Designing a minibinder against a bacterial single-stranded DNA-binding protein

The site on this single-stranded DNA-binding protein posed a problem of mixed chemistry: a binder had to cover hydrophobic side chains and glycines on a set of strands, with lysines and glutamates at their margins. All structures and outcomes here were computed rather than measured, with effects on binding inferred from models of the complex.

Target sequence: MNKVFLTGKVQGKPEVVYTPKGERIVMFPLWVEEGDFSIDVVFVDREGTPYPADTAKAGVMVGGSLARVPGKGRDALRLTAKKILWMEE

Starting binder, 74 residues: DPGSVVSVVYKSPNIAVVLEVKDGEVSVTMYLDVAALTKKDRELVREQKEFFRDFFGVEAKEIPVTAEEIAAIQ

The predicted pose of the binder on its target:
């Protein structure tokens, strides 16, 4: 079982990159107030979902799994999102 | 209650969403001030229900409440 649900605020500006197959990858740090921490989120957006133009303070719900960051060592974790809901304009 | 975790996962003036995990099962309750919901509020409720259905496989229970009751949810 590797299933994580978090709610929080987007910190900074989301970075968008594309794979060679044209898949859109959205990456951003997520501030989780309840736990007083930040975690990097990676989301493969296969449906081309619009993200808010100004996401610096956007509220989000994120469901996914924890994964090790490639090339960073065993202690670096990020949230690989399966589902995101953007809750602000 | 041992073996139960309850969290308020979203709160606004007209909406409070509470997630409970008990015995490995997730349940979601949406407390709504139905008379005060705006069009934007209704769209968010629909989107949140879809999220919980897709990620947790659960149908959120909707309970109509007053604004005072929502404000008391912490």
């Amino acid at each position: 079982m590797n299933k994580v649900f978090l709610t929080g605020k987007v910190q900074g500006k989301p970075e968008v990159v594309y794979t060679p197959k044209g898949e859109r990858i959205v990456m951003f740090p997520l501030w989780v107030e309840e736990g007083d921490f930040s975690i990097d989120v990676v989301f493969v957006d296969r449906e081309g979902t619009p993200y808010p133009a100004d996401t610096a303070k956007a509220g989000v719900m994120v469901g996914g799994s924890l994964a090790r960051v490639p090339g960073k060592g065993r202690d670096a974790l990020r949230l690989t999102a399966k589902k995101i809901l953007w809750m602000e304009e | 209650d041992p073996g139960s975790v309850v969290s308020v996962v979203y709160k606004s003036p007209n909406i409070a969403v509470v997630l409970e995990v008990k015995d490995g099962e997730v349940s979601v309750t949406m407390y709504l001030d139905v008379a005060a919901l705006t069009k934007k509020d209704r769209e968010l409720v629909r989107e949140q229900k879809e999220f919980f259905r897709d990620f947790f496989g659960v149908e959120a229970k909707e309970i109509p409440v007053t604004a005072e009751e929502i404000a008391a949810i912490q």

The starting binder laid its helix across the strands. Its Phe51, Phe52, Phe55 and Phe56 gathered around target Phe5, while its Tyr10 and Leu44 rested on target Met87. Each step modified the template, meaning the best design so far. Substitutions always refer to the binder.

For the Leu44Ile + Phe51Gly + Phe55Val variant, predicted binding was far worse, and no reliable pose emerged. Phe51 had covered target Phe5, Met61, Val62 and Lys83 through Leu85, and Phe55 had covered Lys3 through Phe5, Gly63 and Gly64. Removing both rings probably stripped away too much hydrophobic surface, though the change beside Met87 may have contributed.

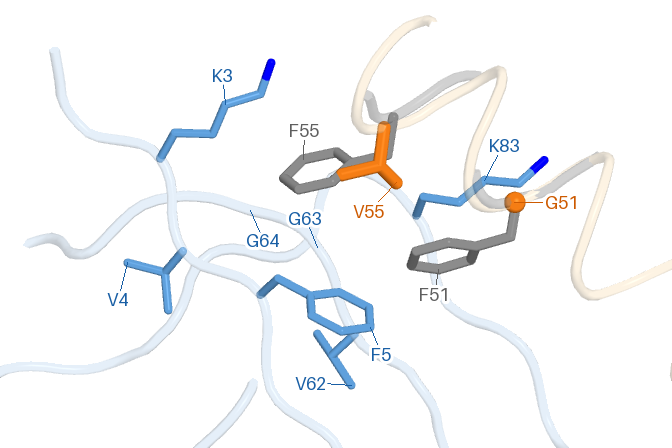
Phe55Val and Phe51Gly on the template's pose, with old side chains gray, new ones orange and target residues, including Phe5 and Lys83, blue. Here and below, any dashes link polar atoms that lie close in one sampled model; the discussion ignores those that don't recur across predictions.

Engineered into the template, Val6Arg + Phe55Tyr tightened predicted binding. Tyr55 gave up packing against target Phe5 but kept the backbone hydrogen bond to Lys3 and added bonds to the backbone of Val4 and Gly64, plausibly through its hydroxyl. Arg6 made no lasting contact, although neighboring Ser7 gained a hydrogen bond to target Glu34. Both substitutions were carried forward.

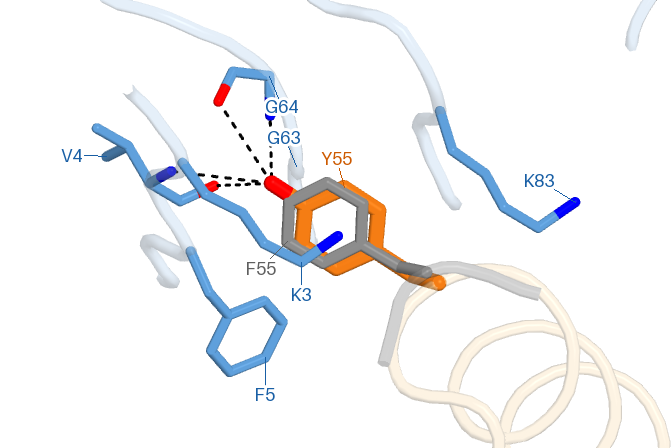
Phe55Tyr beside target Lys3, Val4, Phe5 and Gly64.

Leu19Ala + Tyr55Gly + Phe56Tyr weakened modelled binding. The binder shifted, and Tyr56 bonded to the backbone of target Gly63 and Gly64, seemingly filling in for the missing ring. Ala19 still touched target Phe5, and Gly55 bonded through backbone to Lys82. New contacts apparently did not repay the loss of the Tyr55 packing, the Ser7 bond and the salt bridge from binder Asp54 to target Lys83.

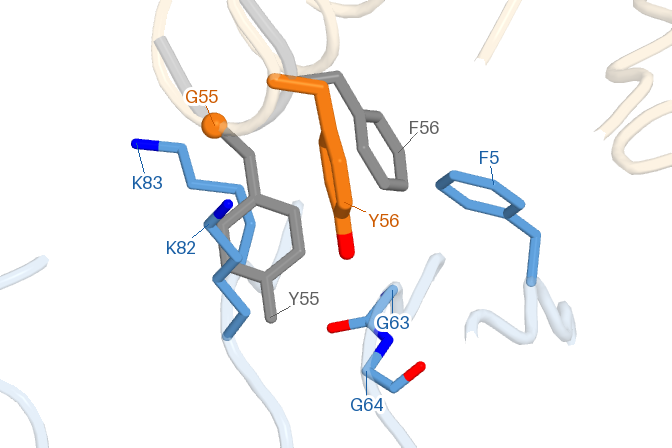
Tyr55Gly and Phe56Tyr near target Phe5, Gly63 and Lys82, with the old binder laid onto the new pose.

Relative to the template, Ser7Thr + Phe51Glu + Asp54Leu was predicted to make a much poorer binder. It had no dependable pose. Glutamate would put a charge on the hydrophobic patch around target Met61 and Leu85, the likeliest cause, while leucine could not form the salt bridge to Lys83. The effect of threonine on the bond to Glu34 was unresolved.

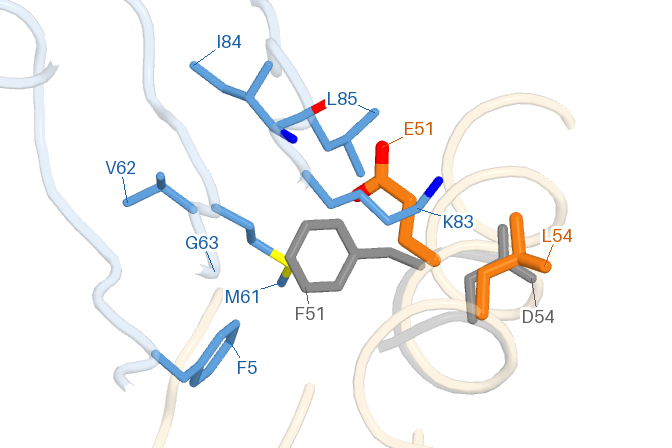
Phe51Glu and Asp54Leu on the template's pose, facing target Met61, Lys83 and Leu85.

Computed binding after Phe52Met + Asp54Trp + Tyr55Phe improved. Trp54 traded the salt bridge for packing against target Gly63, Lys82 and Lys83; a broad ring can lie over glycine and along the hydrocarbon stems of lysines. Met52 reached target Phe5 as well as Met61, and Phe55 regained Phe5 while surrendering the tyrosine's extra hydrogen bonds. Binder Leu19 and Gln48 lost some packing. The three substitutions entered the template together, so their shares of the gain were unknown.

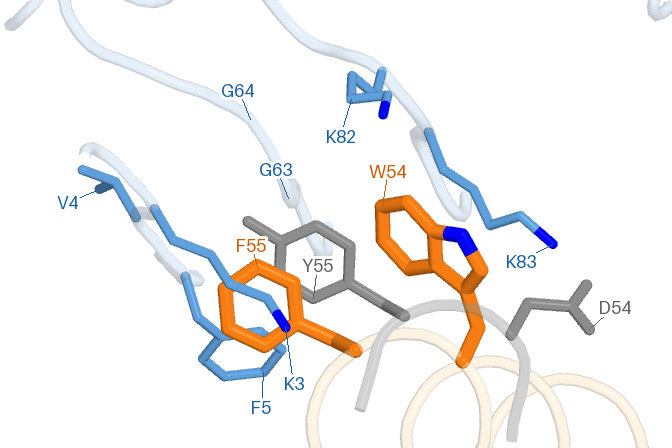
Tyr55Phe and Asp54Trp against target Phe5, Gly63, Lys82 and Lys83.

The Ser12Lys + Phe56Glu variant was predicted to bind far worse and lacked a credible pose. Ser12, in a loop, had made no steady contact, whereas Phe56 had packed against target Phe5. Replacing that aromatic partner with a carboxylate, which is costly to bury, was the more likely problem.

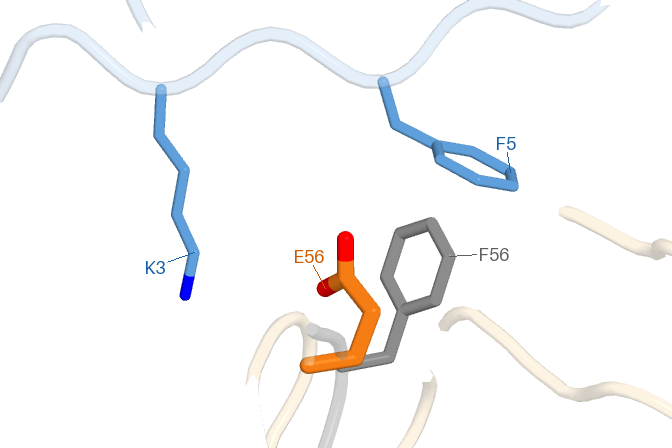
Phe56Glu near target Lys3 and Phe5.

Introducing Arg6Ala + Val9Ala + Phe51Tyr greatly loosened modelled binding, leaving the placement uncertain. Arg6 had only grazed target Glu34, and Val9 had packed on Thr7. Tyrosine retained the ring at position 51, but its hydroxyl may have suited that largely nonpolar patch poorly. The two shortened strand residues could also have been responsible.

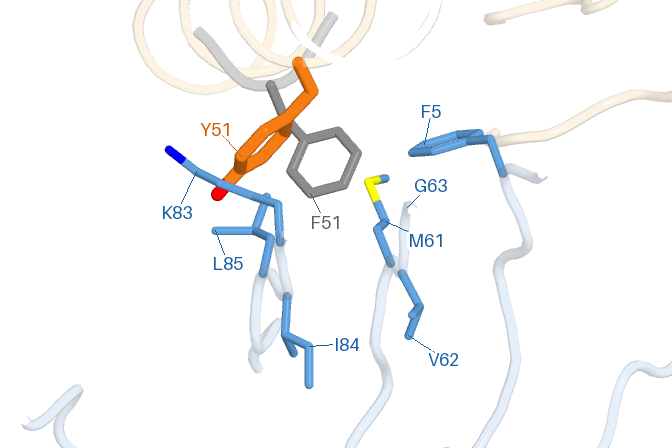
Phe51Tyr among target Phe5, Met61, Ile84 and Leu85.

Leu19Met + Met52Leu + Phe56Tyr sharply weakened predicted binding, and no convincing complex formed. All three original residues had bordered target Phe5, Leu19 only marginally, and Met52 had also touched Met61. Though conservative, the substitutions may together have upset a close fit. Tyr56 had earlier found room alongside Gly55, but here Phe55 was present.

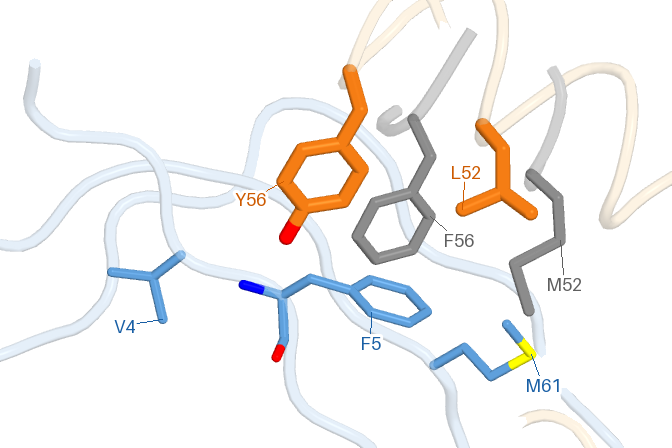
Phe56Tyr and Met52Leu beside target Val4, Phe5 and Met61.

Trp54Pro + Phe56Leu made a far poorer binder in the prediction, with no settled pose. Proline removed the ring that had covered target Gly63, Lys82 and Lys83, and probably distorted the helix because it cannot donate a backbone hydrogen bond. Leucine also offered target Phe5 less surface than phenylalanine had.

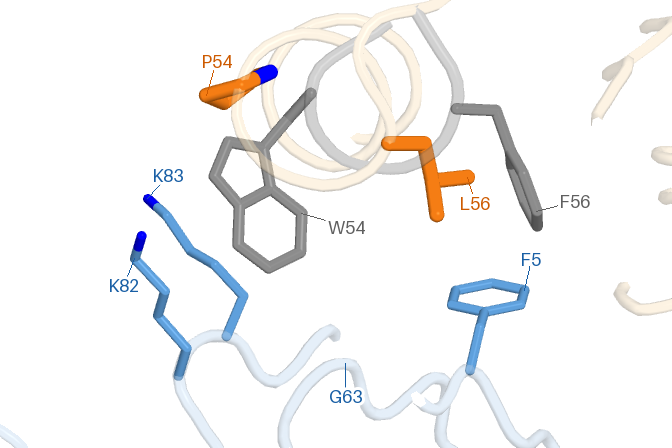
Trp54Pro and Phe56Leu near target Phe5, Gly63, Lys82 and Lys83.

Expected binding after Tyr10Ser + Trp54Tyr + Phe55Leu deteriorated severely, and the binder could not be placed reliably. Tyr10 had packed on target Met87 and bonded to Glu89, a reach that serine lacks. Smaller residues at 54 and 55 would also cover less around target Gly63, so both ends of the interface may have suffered.

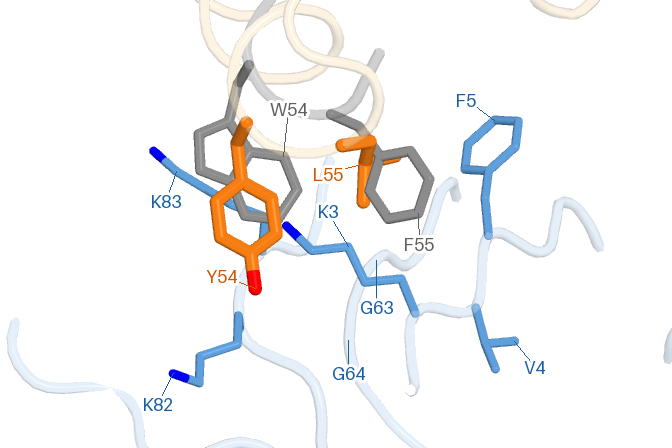
Phe55Leu and Trp54Tyr facing target Lys3, Phe5, Gly63 and Lys83.

For the Pro13Lys + Asp41Gln + Glu47Asp variant, the modelled interface bound better. Asp41 had made no steady contact, but Gln41 packed against target Glu89 and hydrogen-bonded to it, as suits a longer, neutral donor beside an acid. Binder Tyr10, Ser12 and Lys40 also gained contacts with Glu89. Asp47 kept the packing on target Leu85, and Lys13 stayed clear of the target. Gln41 offered the clearest explanation, though it was not tested alone, and all three were kept.

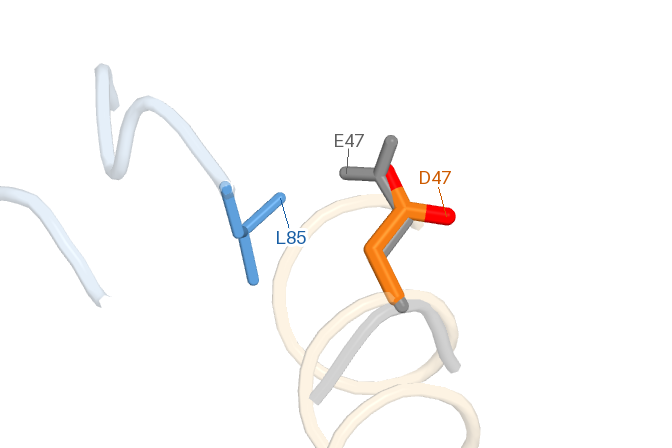
Glu47Asp beside target Leu85.

Built into this template, Lys40Arg + Val45Ala + Trp54Asp loosened predicted binding. Lys40 had packed on target Glu88 and Glu89 and formed a salt bridge with Glu88, which Arg40 merely brushed despite having the same charge. Asp54 recovered the salt bridge to target Lys83 but left Gly63 and Lys82, while position 45 stayed out of contact. Binder Gln41 and Leu44 also lost packing on Glu89. The result was consistent with broad packing at 54 being worth more than the ion pair.

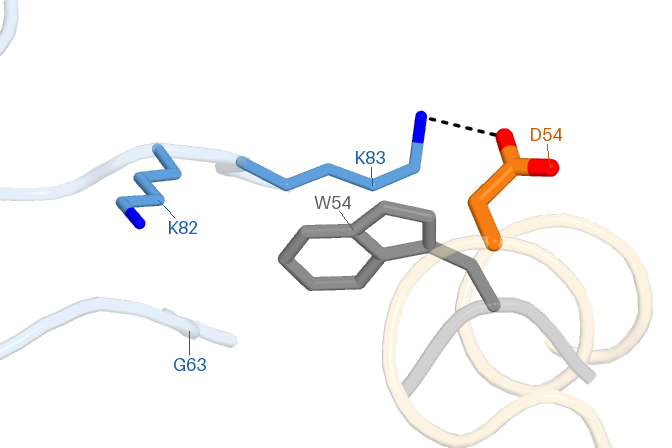
Trp54Asp near target Gly63, Lys82 and Lys83.

Asp47Val + Phe51Glu drastically weakened computed binding and gave no trustworthy pose. Valine was a chemically reasonable neighbor for target Leu85, which Asp47 had touched. Suspicion therefore fell again on the charge replacing Phe51 in the hydrophobic center.

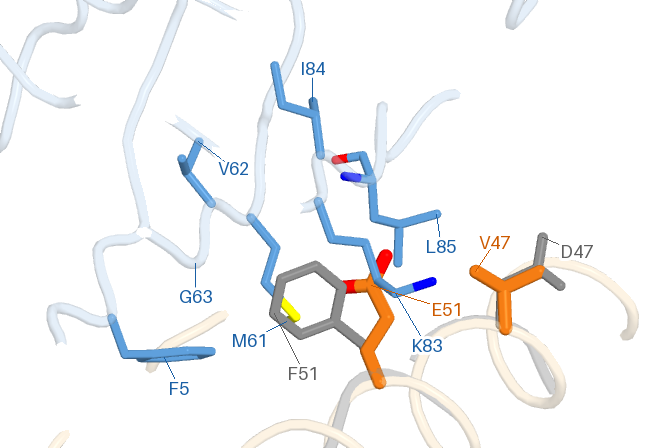
Phe51Glu and Asp47Val on the template's pose, by target Phe5, Met61 and Leu85.

Compared with the template, Leu19Ile + Leu44Tyr was predicted to be a much poorer binder. The complex still formed, with Ile19 packing on target Phe5, which leucine had only skimmed. Tyr44 kept target Met87 and exchanged Glu89 for Glu88, bonding to its backbone. Binder Tyr10 and Ser12 lost their hydrogen bonds to Glu89, suggesting that the larger ring displaced the target's tail, though the contacts hardly explained so large a drop.

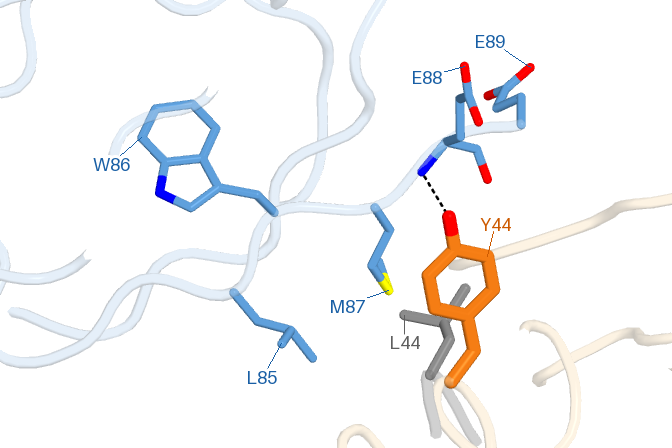
Leu44Tyr beside target Met87, Glu88 and Glu89.

Modelled binding after Phe51Met + Phe55Asp deteriorated greatly, with no well-defined pose. Methionine is hydrophobic but lacks the flat face that had spanned target Phe5, Met61 and Leu85. Aspartate, even near target Lys3, probably could not replace a ring lying over Val4, Phe5 and Gly63.

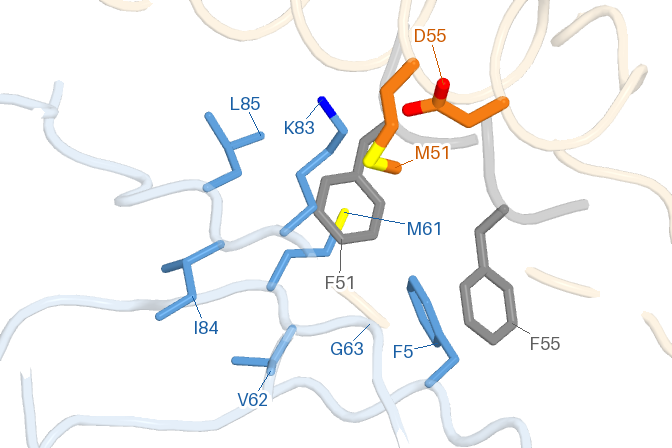
Phe51Met and Phe55Asp on the template's pose, over target Phe5, Met61 and Gly63.

The Phe51Glu + Trp54Tyr + Phe56Ile variant bound far worse in the model, which could not position it with confidence. It reduced the ring beside target Lys82 and Lys83 and removed an aromatic partner of Phe5. Glu51 remained the likeliest cause, having accompanied the same outcome with different partners before.

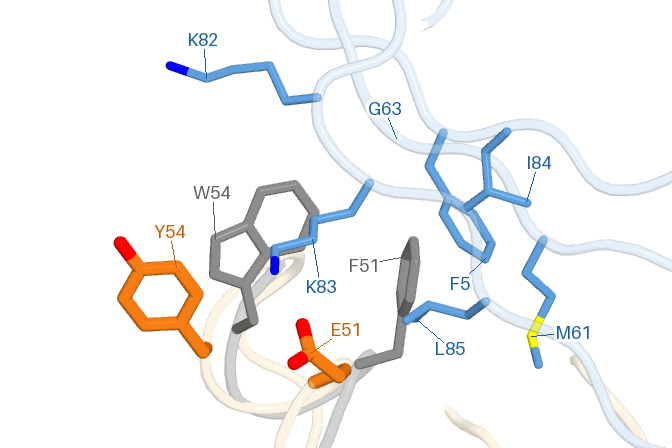
Phe51Glu and Trp54Tyr near target Met61, Gly63, Lys83 and Leu85.

Placed in the template, Tyr10Ile + Phe55Trp markedly loosened predicted binding and left no reliable pose. Isoleucine could not make the hydrogen bond from Tyr10 to target Glu89. Tryptophan may have been too bulky for the space by target Lys3, Phe5 and Gly63, where phenylalanine and tyrosine had both fitted.

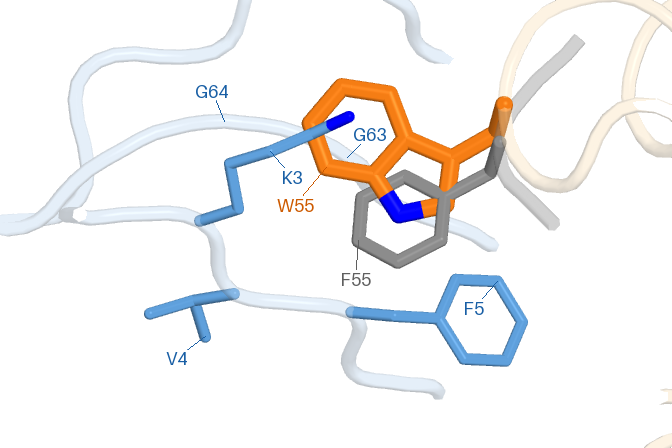
Phe55Trp against target Lys3, Val4, Phe5 and Gly63.

The best design overall carried Val6Arg + Pro13Lys + Asp41Gln + Glu47Asp + Phe52Met + Asp54Trp, with position 55 back at phenylalanine. It had a confidently modelled interface and was predicted to bind far better than the starting binder.

Final sequence: DPGSVRSVVYKSKNIAVVLEVKDGEVSVTMYLDVAALTKKQRELVRDQKEFMRWFFGVEAKEIPVTAEEIAAIQ

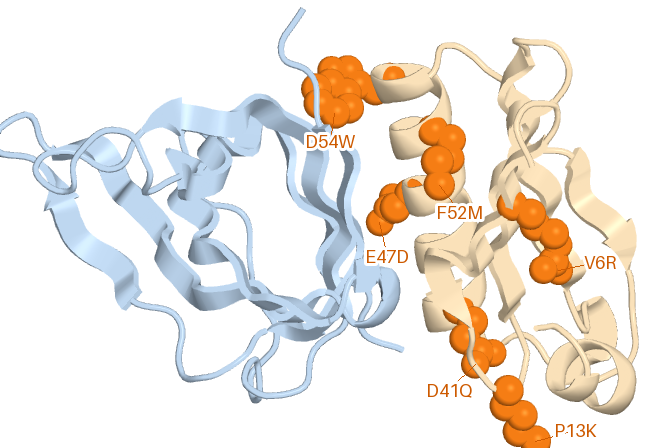
The final complex, with the target pale blue, the binder pale orange and side chains that differ from the start as orange spheres.

The predictions favored a hydrophobic helix face centered on target Phe5 and Met61, with phenylalanine at binder positions 51 and 56, phenylalanine or tyrosine at 55, and methionine at 52. At 54 they favored tryptophan across target Gly63, Lys82 and Lys83. The target's acidic tail was best met by hydrogen-bond donors, with binder Tyr10, Ser12 and Gln41 on Glu89 and Lys40 on Glu88, while a compact Leu44 rested on Met87. They disfavored acids or small residues at 51, 55 and 56, proline within the helix, extra bulk at 44 or 55, and loss of Tyr10. Because substitutions always came in groups, these preferences were inferences from combinations.